Designing a nanobody against HypA

The binder covers a stretch of the target where a helix lies alongside a β-strand. The helix offers aliphatic and polar side chains, while the strand presents backbone groups for hydrogen bonding and a mix of hydrophobic and acidic residues. The target is HypA, a hydrogenase maturation factor from Moorella glycerini, and the binder is a 122-residue nanobody.

Target sequence: MNCMHELALMQGILDVVTKNAHSYGLRRITKIKLVIGKLRAVVPDSLEFCFTTLKEDIPLIAQGELEVEIKEIEGSCRRCSHQFLVEGYRFRCPQCECTDVDIVSGSELYVDYIEGD

Starting nanobody: QVQLQESGGGLVQAGGSLRLSCAASGNTLSKNDVGWYRQAPGKEREFVAGINLLGSTDYADSVKGRFTISRDNAKNTVYLQMNSLKPEDTAVYYCAVSRIDLGPDIGLKEYWGQGTQVTVSS

Every structure and outcome here is predicted by computation, and none is measured. Residues are numbered sequentially along each chain, without an antibody numbering scheme.

At the start, the binder's CDR3 loop runs along the target's strand at Leu109 to Val111 and reaches the helix. CDR1 meets the strand farther on, around Asp112 to Glu115, and CDR1 and CDR2 both touch the target's Tyr24. Each step makes one mutation in the template, meaning the best design so far, and is judged against it.

Step 1. Per the model, L102I probably enhances recognition of the target. Leu102 in CDR3 lies against the target's Ile13, Leu109, Tyr110 and Val111, with a backbone hydrogen bond to Leu109. Isoleucine keeps all of this except the Val111 contact. Elsewhere, the binder's Ile106 gains the target's Ile13, and its Asn27 leaves the target's Tyr113. β-branched residues favor an extended backbone, which may suit a segment paired with a strand. The variant becomes the template.

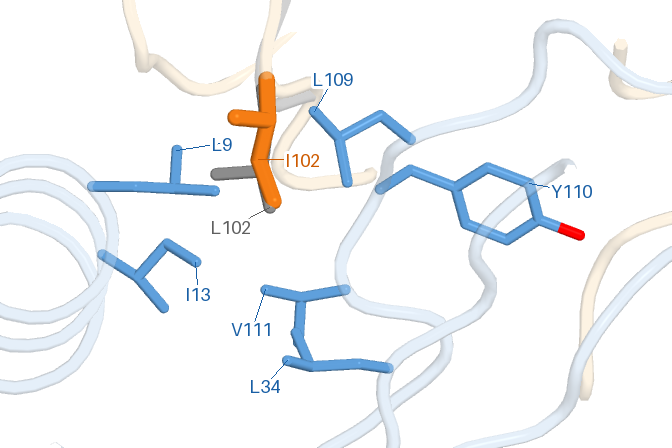
L102I beside the target's Ile13, Leu109, Tyr110 and Val111, with the old side chain gray, the new one orange and target residues blue. These views use one predicted model apiece and draw its polar contacts as dashes; only those that persist from model to model count as bonds in the text.

Step 2. Predicted affinity after K31H stands below that of the template. Lys31 in CDR1 rests on the target's Tyr113 and Glu115 and forms a salt bridge with the glutamate. The histidine variant yields no reliable pose, so its contacts cannot be read. Histidine is shorter and mostly uncharged at neutral pH, and probably cannot replace that ion pair. Lysine stays.

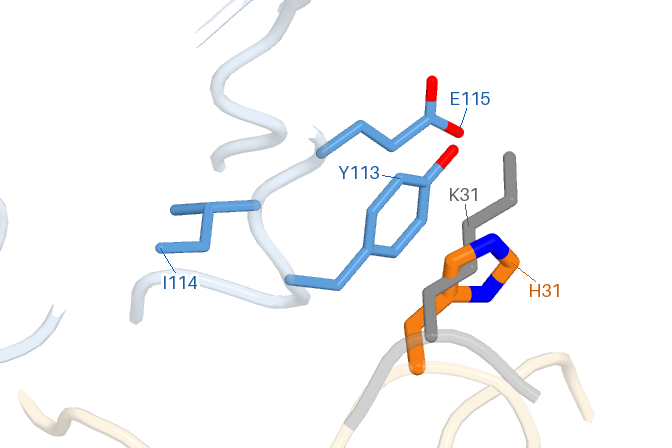
K31H with the target's Tyr113, Ile114 and Glu115.

Step 3. L108N is predicted to be favorable for binding. The binder's Leu108, in CDR3, only grazes Asn20 on the target's helix, whereas asparagine makes a hydrogen bond to it. An amide can both donate and accept, so the gain plausibly comes from giving a polar target residue a matching partner. The mutation is carried forward.

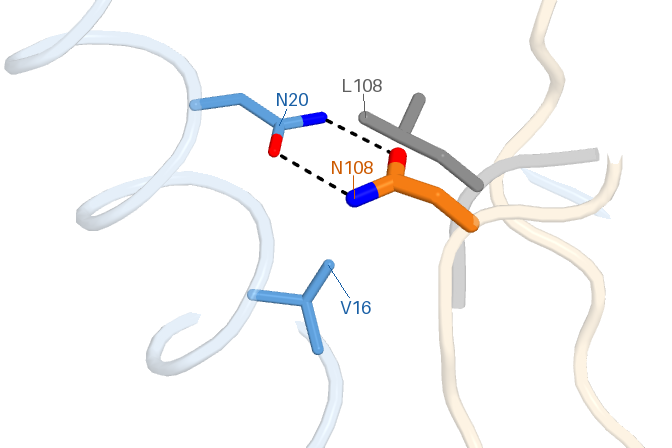
L108N near the target's Val16 and Asn20.

Step 4. The computed verdict on G26D is strongly detrimental. Gly26 in CDR1 just brushes the target's Tyr110, and aspartate finds no lasting contact. The nearby binder residue Thr28 also loses its packing against the target's Tyr113. Glycine may permit a loop shape that aspartate resists, although the contacts alone do not account for so large a drop. The template is unchanged.

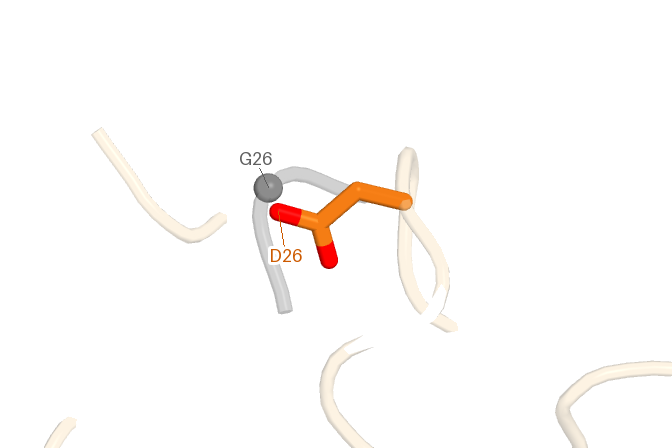
G26D, with the old binder laid onto the new pose and no target residue close enough to draw.

Step 5. With N32H on the binder, predicted binding is down relative to the template. Asn32 in CDR1 hydrogen-bonds to the backbone of the target's Asp112. Histidine keeps that bond and adds packing on the target's Tyr113, but the binder's Thr28 loses both its hydrogen bond to Asp112 and its own contact with Tyr113. The ring seems to win its place at a neighbor's expense, and asparagine stays.

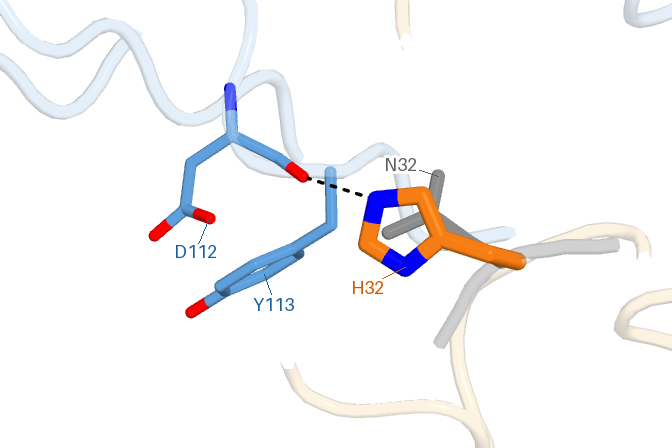
N32H with the target's Asp112 and Tyr113.

Step 6. For K31I, the model expects binding to fall sharply. The template's lysine lies against the target's Tyr113 and pairs with Glu115, while the isoleucine variant cannot be placed with confidence. Isoleucine offers hydrophobic surface but no charge. Together with K31H, this suggests that the position needs a long, positively charged side chain. The mutation is dropped.

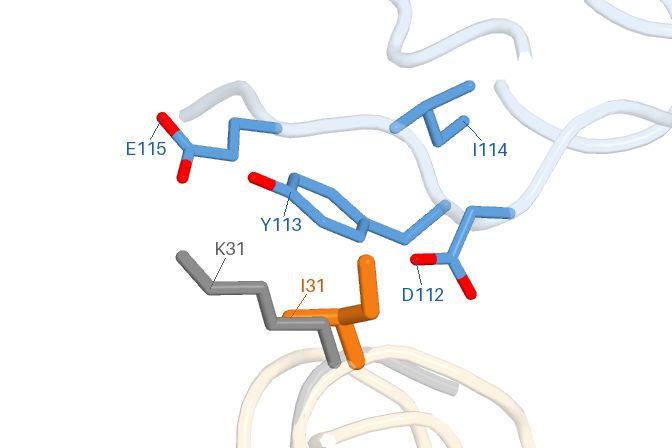
K31I laid onto the template's pose, beside the target's Asp112, Tyr113 and Glu115.

Step 7. Per the model, I102Y probably impairs recognition of the target severely. In the current template, Ile102 contacts the target's Leu9, Ile13, Leu109 and Tyr110. Tyrosine retains only Leu109, through packing and the backbone bond, and the binder's Thr28 lets go of the target's Asp112 and Tyr113. The space between helix and strand appears to suit a compact aliphatic group better than a broad ring with a polar tip. Isoleucine is retained.

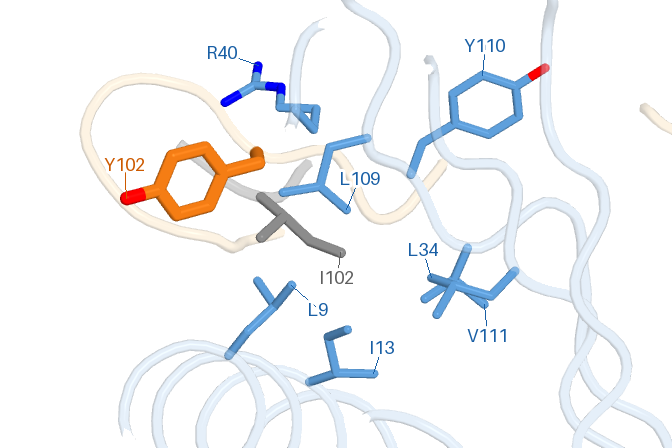
I102Y among the target's Leu9, Ile13, Leu109 and Tyr110.

Step 8. Modelled affinity after D101G stands far below that of the template. Asp101 in CDR3 makes only glancing contact with the target's Leu109 and Tyr110, and the glycine variant has no dependable pose. Such light contact does not explain the loss. One possibility is that glycine loosens the backbone between the binder's residues 100 and 102, both of which bond to the target's strand. Aspartate stays.

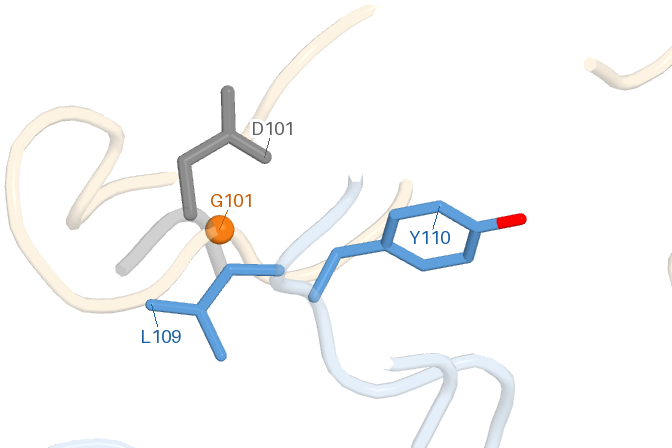
D101G next to the target's Leu109 and Tyr110.

Step 9. I100A is predicted to be highly unfavorable for binding. Ile100 in CDR3 spans the target's helix and strand, touching Val16, Val17 and Val111 and sharing a backbone hydrogen bond with Val111. With alanine, no convincing complex emerges. A lone methyl group presumably leaves this cluster of valines uncovered. The template keeps isoleucine.

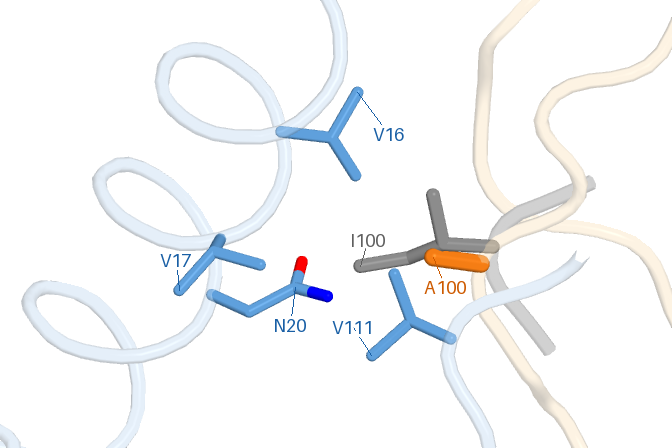
I100A facing the target's Val16, Val17, Asn20 and Val111.

Step 10. The model's verdict on L54Y is strongly detrimental. Leu54 in CDR2 sits against the target's Leu26. Tyrosine keeps that contact and adds the target's Tyr24, while the binder's Ile100 picks up the target's Asn20. However, CDR1 loses the salt bridge from Lys31 to the target's Glu115, along with Thr28's hold on the target's Asp112 and Tyr113. The larger ring may shift the binder enough to pull CDR1 out of position. It is not kept.

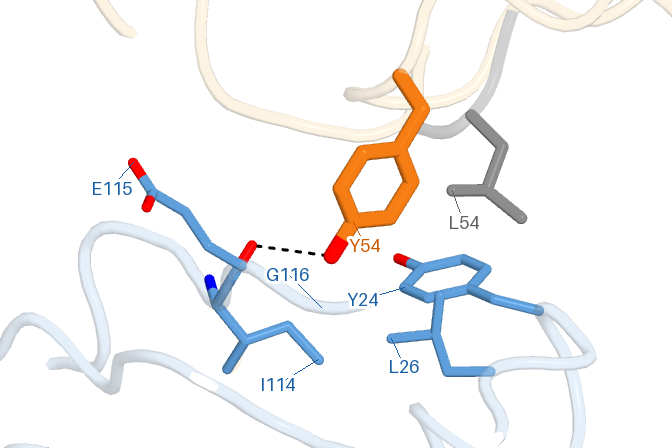
L54Y near the target's Tyr24, Leu26 and Ile114.

Step 11. N32T on the binder sends predicted binding below that of the template. Where asparagine bonds to the backbone of the target's Asp112, threonine hardly reaches that residue. Its hydroxyl sits closer to the main chain and is probably too far from the partner. Given the histidine result too, asparagine seems to have the necessary reach without excess bulk, and it remains.

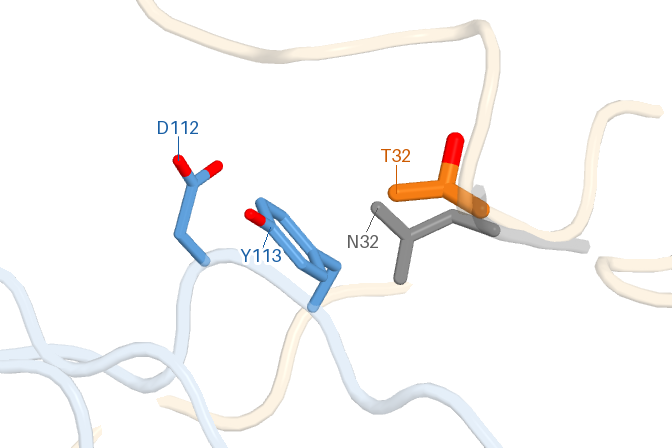
N32T beside the target's Asp112 and Tyr113.

Step 12. For G103Y, the model expects binding to rise. Gly103 in CDR3 has no persistent contact with the target. Tyrosine lies against the target's Arg40 and Leu109 and adds a backbone hydrogen bond with Leu109, though the binder's Ile106 gives up the target's Ile13. An aromatic ring is a good partner for both arginine and leucine, and the gain probably reflects newly covered surface and longer strand pairing. This variant becomes the template.

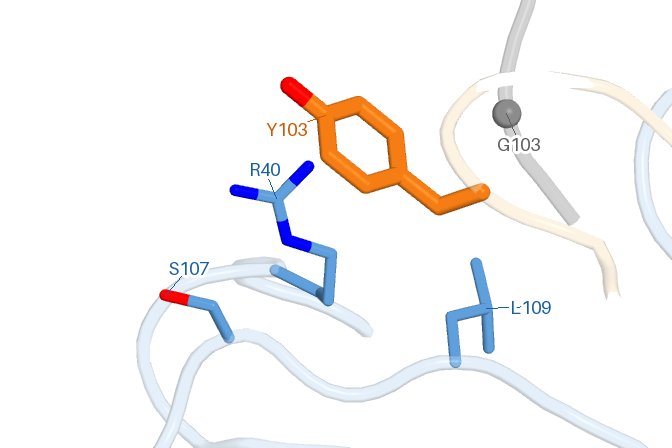
G103Y with the target's Arg40, Ser107 and Leu109.

Step 13. Per the model, N52D probably impairs recognition of the target by a wide margin. Asn52 in CDR2 makes no regular target contact. Aspartate touches the target's Tyr24, as the binder's Leu54 now does, but the binder's Thr28 loses its backbone bond to the target's Asp112 and its packing on Tyr113. A charge may be costly against this aromatic surface, though the contacts leave the size of the effect unexplained. Asparagine stays.

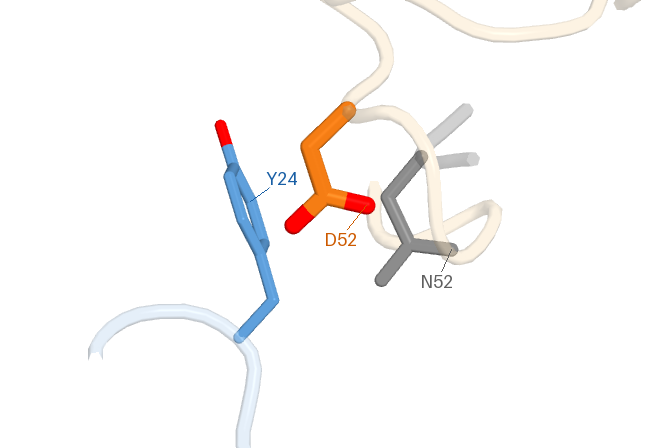
N52D beside the target's Tyr24.

Step 14. Computed affinity after D33V stands below that of the template. Asp33 in CDR1 both touches and hydrogen-bonds to the target's Tyr24. Valine preserves the touch but cannot accept a bond from the tyrosine hydroxyl. The binder's Leu53 gains the target's Leu26, while its Thr28 loses its links to the target's Asp112 and Tyr113. Extra hydrophobic contact apparently does not repay the lost polar bonds, and the mutation is discarded.

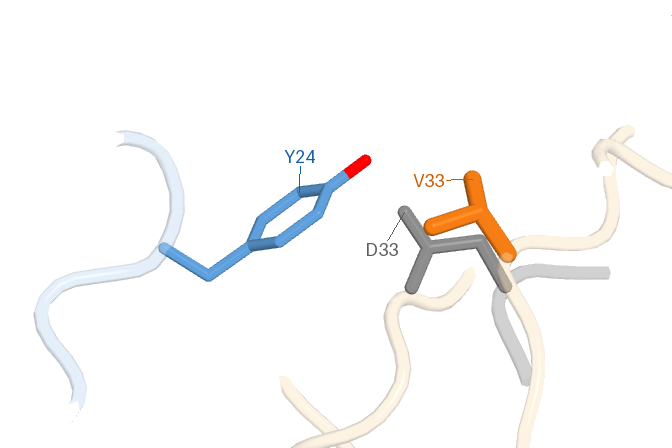
D33V against the target's Tyr24.

Step 15. T28L is predicted to be unfavorable for binding. Thr28 in CDR1 hydrogen-bonds to the target's Asp112, through its backbone as well as its side chain, and rests on Tyr113. Leucine holds none of these contacts, although the binder's Asn27 returns to Tyr113. A small hydroxyl-bearing residue likely suits the carboxylate better than a larger hydrocarbon does. Threonine stays.

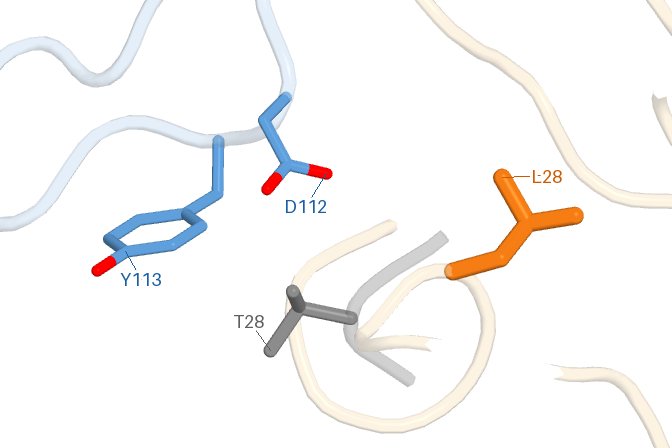
T28L near the target's Asp112 and Tyr113.

Step 16. The predicted verdict on I100W is detrimental. The template's Ile100 contacts the target's Val16, Val17, Asn20 and Val111. Tryptophan keeps the backbone bond, trades Val17 for Ile114 and hydrogen-bonds to Asn20. The binder's Ile102 gains the target's Val16 but loses Tyr110, and the binder's Leu54 and Ile106 lose the target's Leu26 and Gly12, respectively. The bulky ring seems to fit only by unsettling other contacts, and it is not adopted.

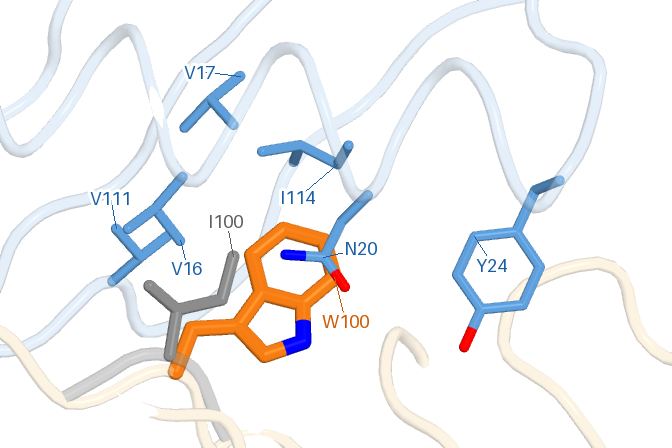
I100W among the target's Val16, Val17, Asn20, Val111 and Ile114.

Step 17. With I100L on the binder, predicted binding is far down from the template. Leucine keeps the target's Val16, Val17 and Val111 and the backbone bond, but misses Asn20. The binder's Asn32 and Arg99 gain the target's Tyr113 and Asp112, respectively. Meanwhile its Thr28 loses Tyr113 and the backbone bond to Asp112, and its Ile106 leaves the target's Gly12. These shifts only partly explain the drop. Since smaller, larger and equal-sized replacements all fare worse, isoleucine's β-branched shape probably matters, and it stays.

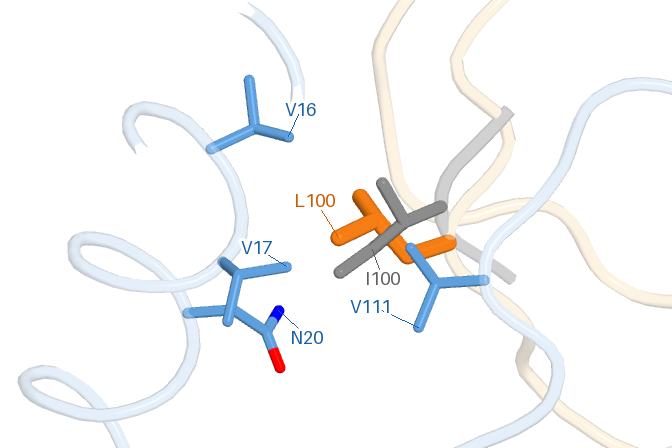
I100L facing the target's Val16, Val17, Asn20 and Val111.

Step 18. For T28Y, the model expects binding to fall. Tyrosine settles against the target's Tyr110, giving up threonine's hydrogen bonds to Asp112 and its contact with Tyr113. It still carries a hydroxyl, but presumably holds it too far out. As with leucine, the larger side chain does not reproduce threonine's close fit, and the template is unchanged.

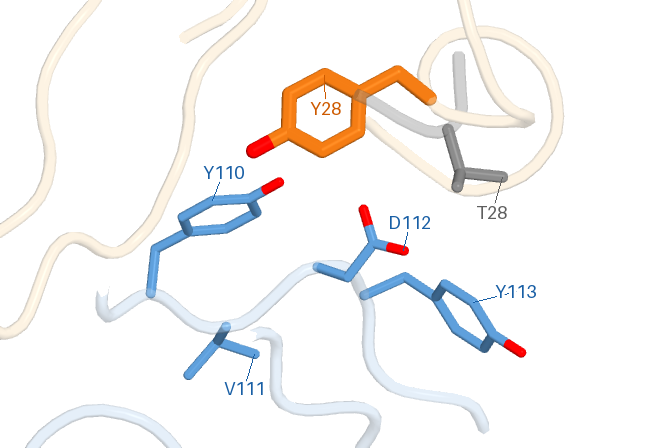
T28Y beside the target's Tyr110, Asp112 and Tyr113.

Step 19. Per the model, R99D probably impairs recognition of the target greatly. Arg99 in CDR3 lies against the target's Tyr110, and the aspartate variant gives no trustworthy pose. The mutation removes a long cationic group well suited to an aromatic ring and brings negative charge toward a strand that already carries the target's Asp112. Either change could be responsible. Arginine stays.

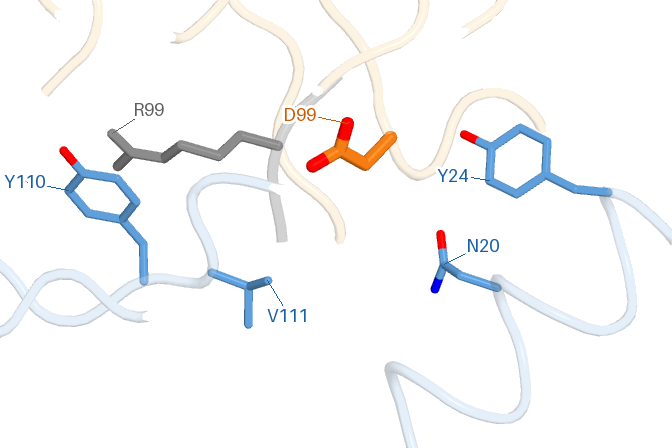
R99D laid onto the template's pose, with the target's Asn20, Tyr24, Tyr110 and Val111.

The best design overall is the template from step 12, carrying L102I, L108N and G103Y, all in CDR3. It is predicted to bind far better than the starting nanobody, although its modelled interface is only moderately confident.

Final nanobody: QVQLQESGGGLVQAGGSLRLSCAASGNTLSKNDVGWYRQAPGKEREFVAGINLLGSTDYADSVKGRFTISRDNAKNTVYLQMNSLKPEDTAVYYCAVSRIDIYPDIGNKEYWGQGTQVTVSS

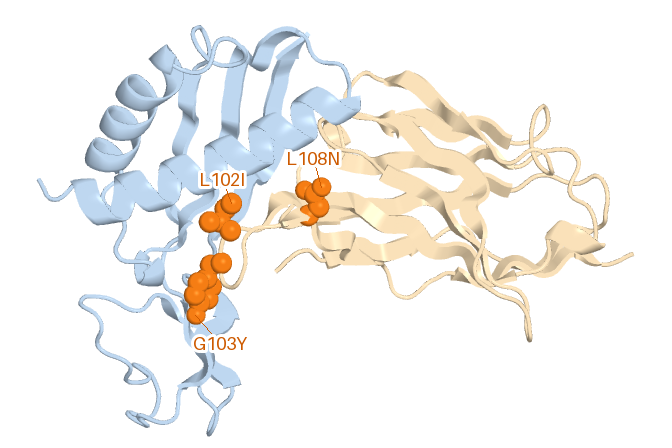
The whole final complex, with the target pale blue, the binder pale orange and the side chains that differ from the start shown as orange spheres.

For this target, the predictions favor a CDR3 that pairs its backbone with the target's Leu109 and Val111 and places isoleucine at binder positions 100 and 102, between helix and strand. Around that core they favor tyrosine at 103 against the target's Arg40 and Leu109, asparagine at 108 for the target's Asn20, and arginine at 99 over the target's Tyr110.

In CDR1 they favor closely matched polar partners: Thr28 and Asn32 for the target's Asp112, Lys31 for its Glu115, and Asp33 for its Tyr24. In CDR2, leucines at 53 and 54 cover the target's Tyr24 and Leu26.

The predictions argue against larger side chains at binder positions 28, 32, 54, 100 and 102, against alanine or even leucine at 100, and against removing the charge at 31 or 33. They also disfavor aspartate at 26, 52 or 99 and glycine at 101, even though several of these positions hardly meet the target. A new contact tends to help when the existing network survives, especially CDR1's hold on the target's Asp112 and Tyr113.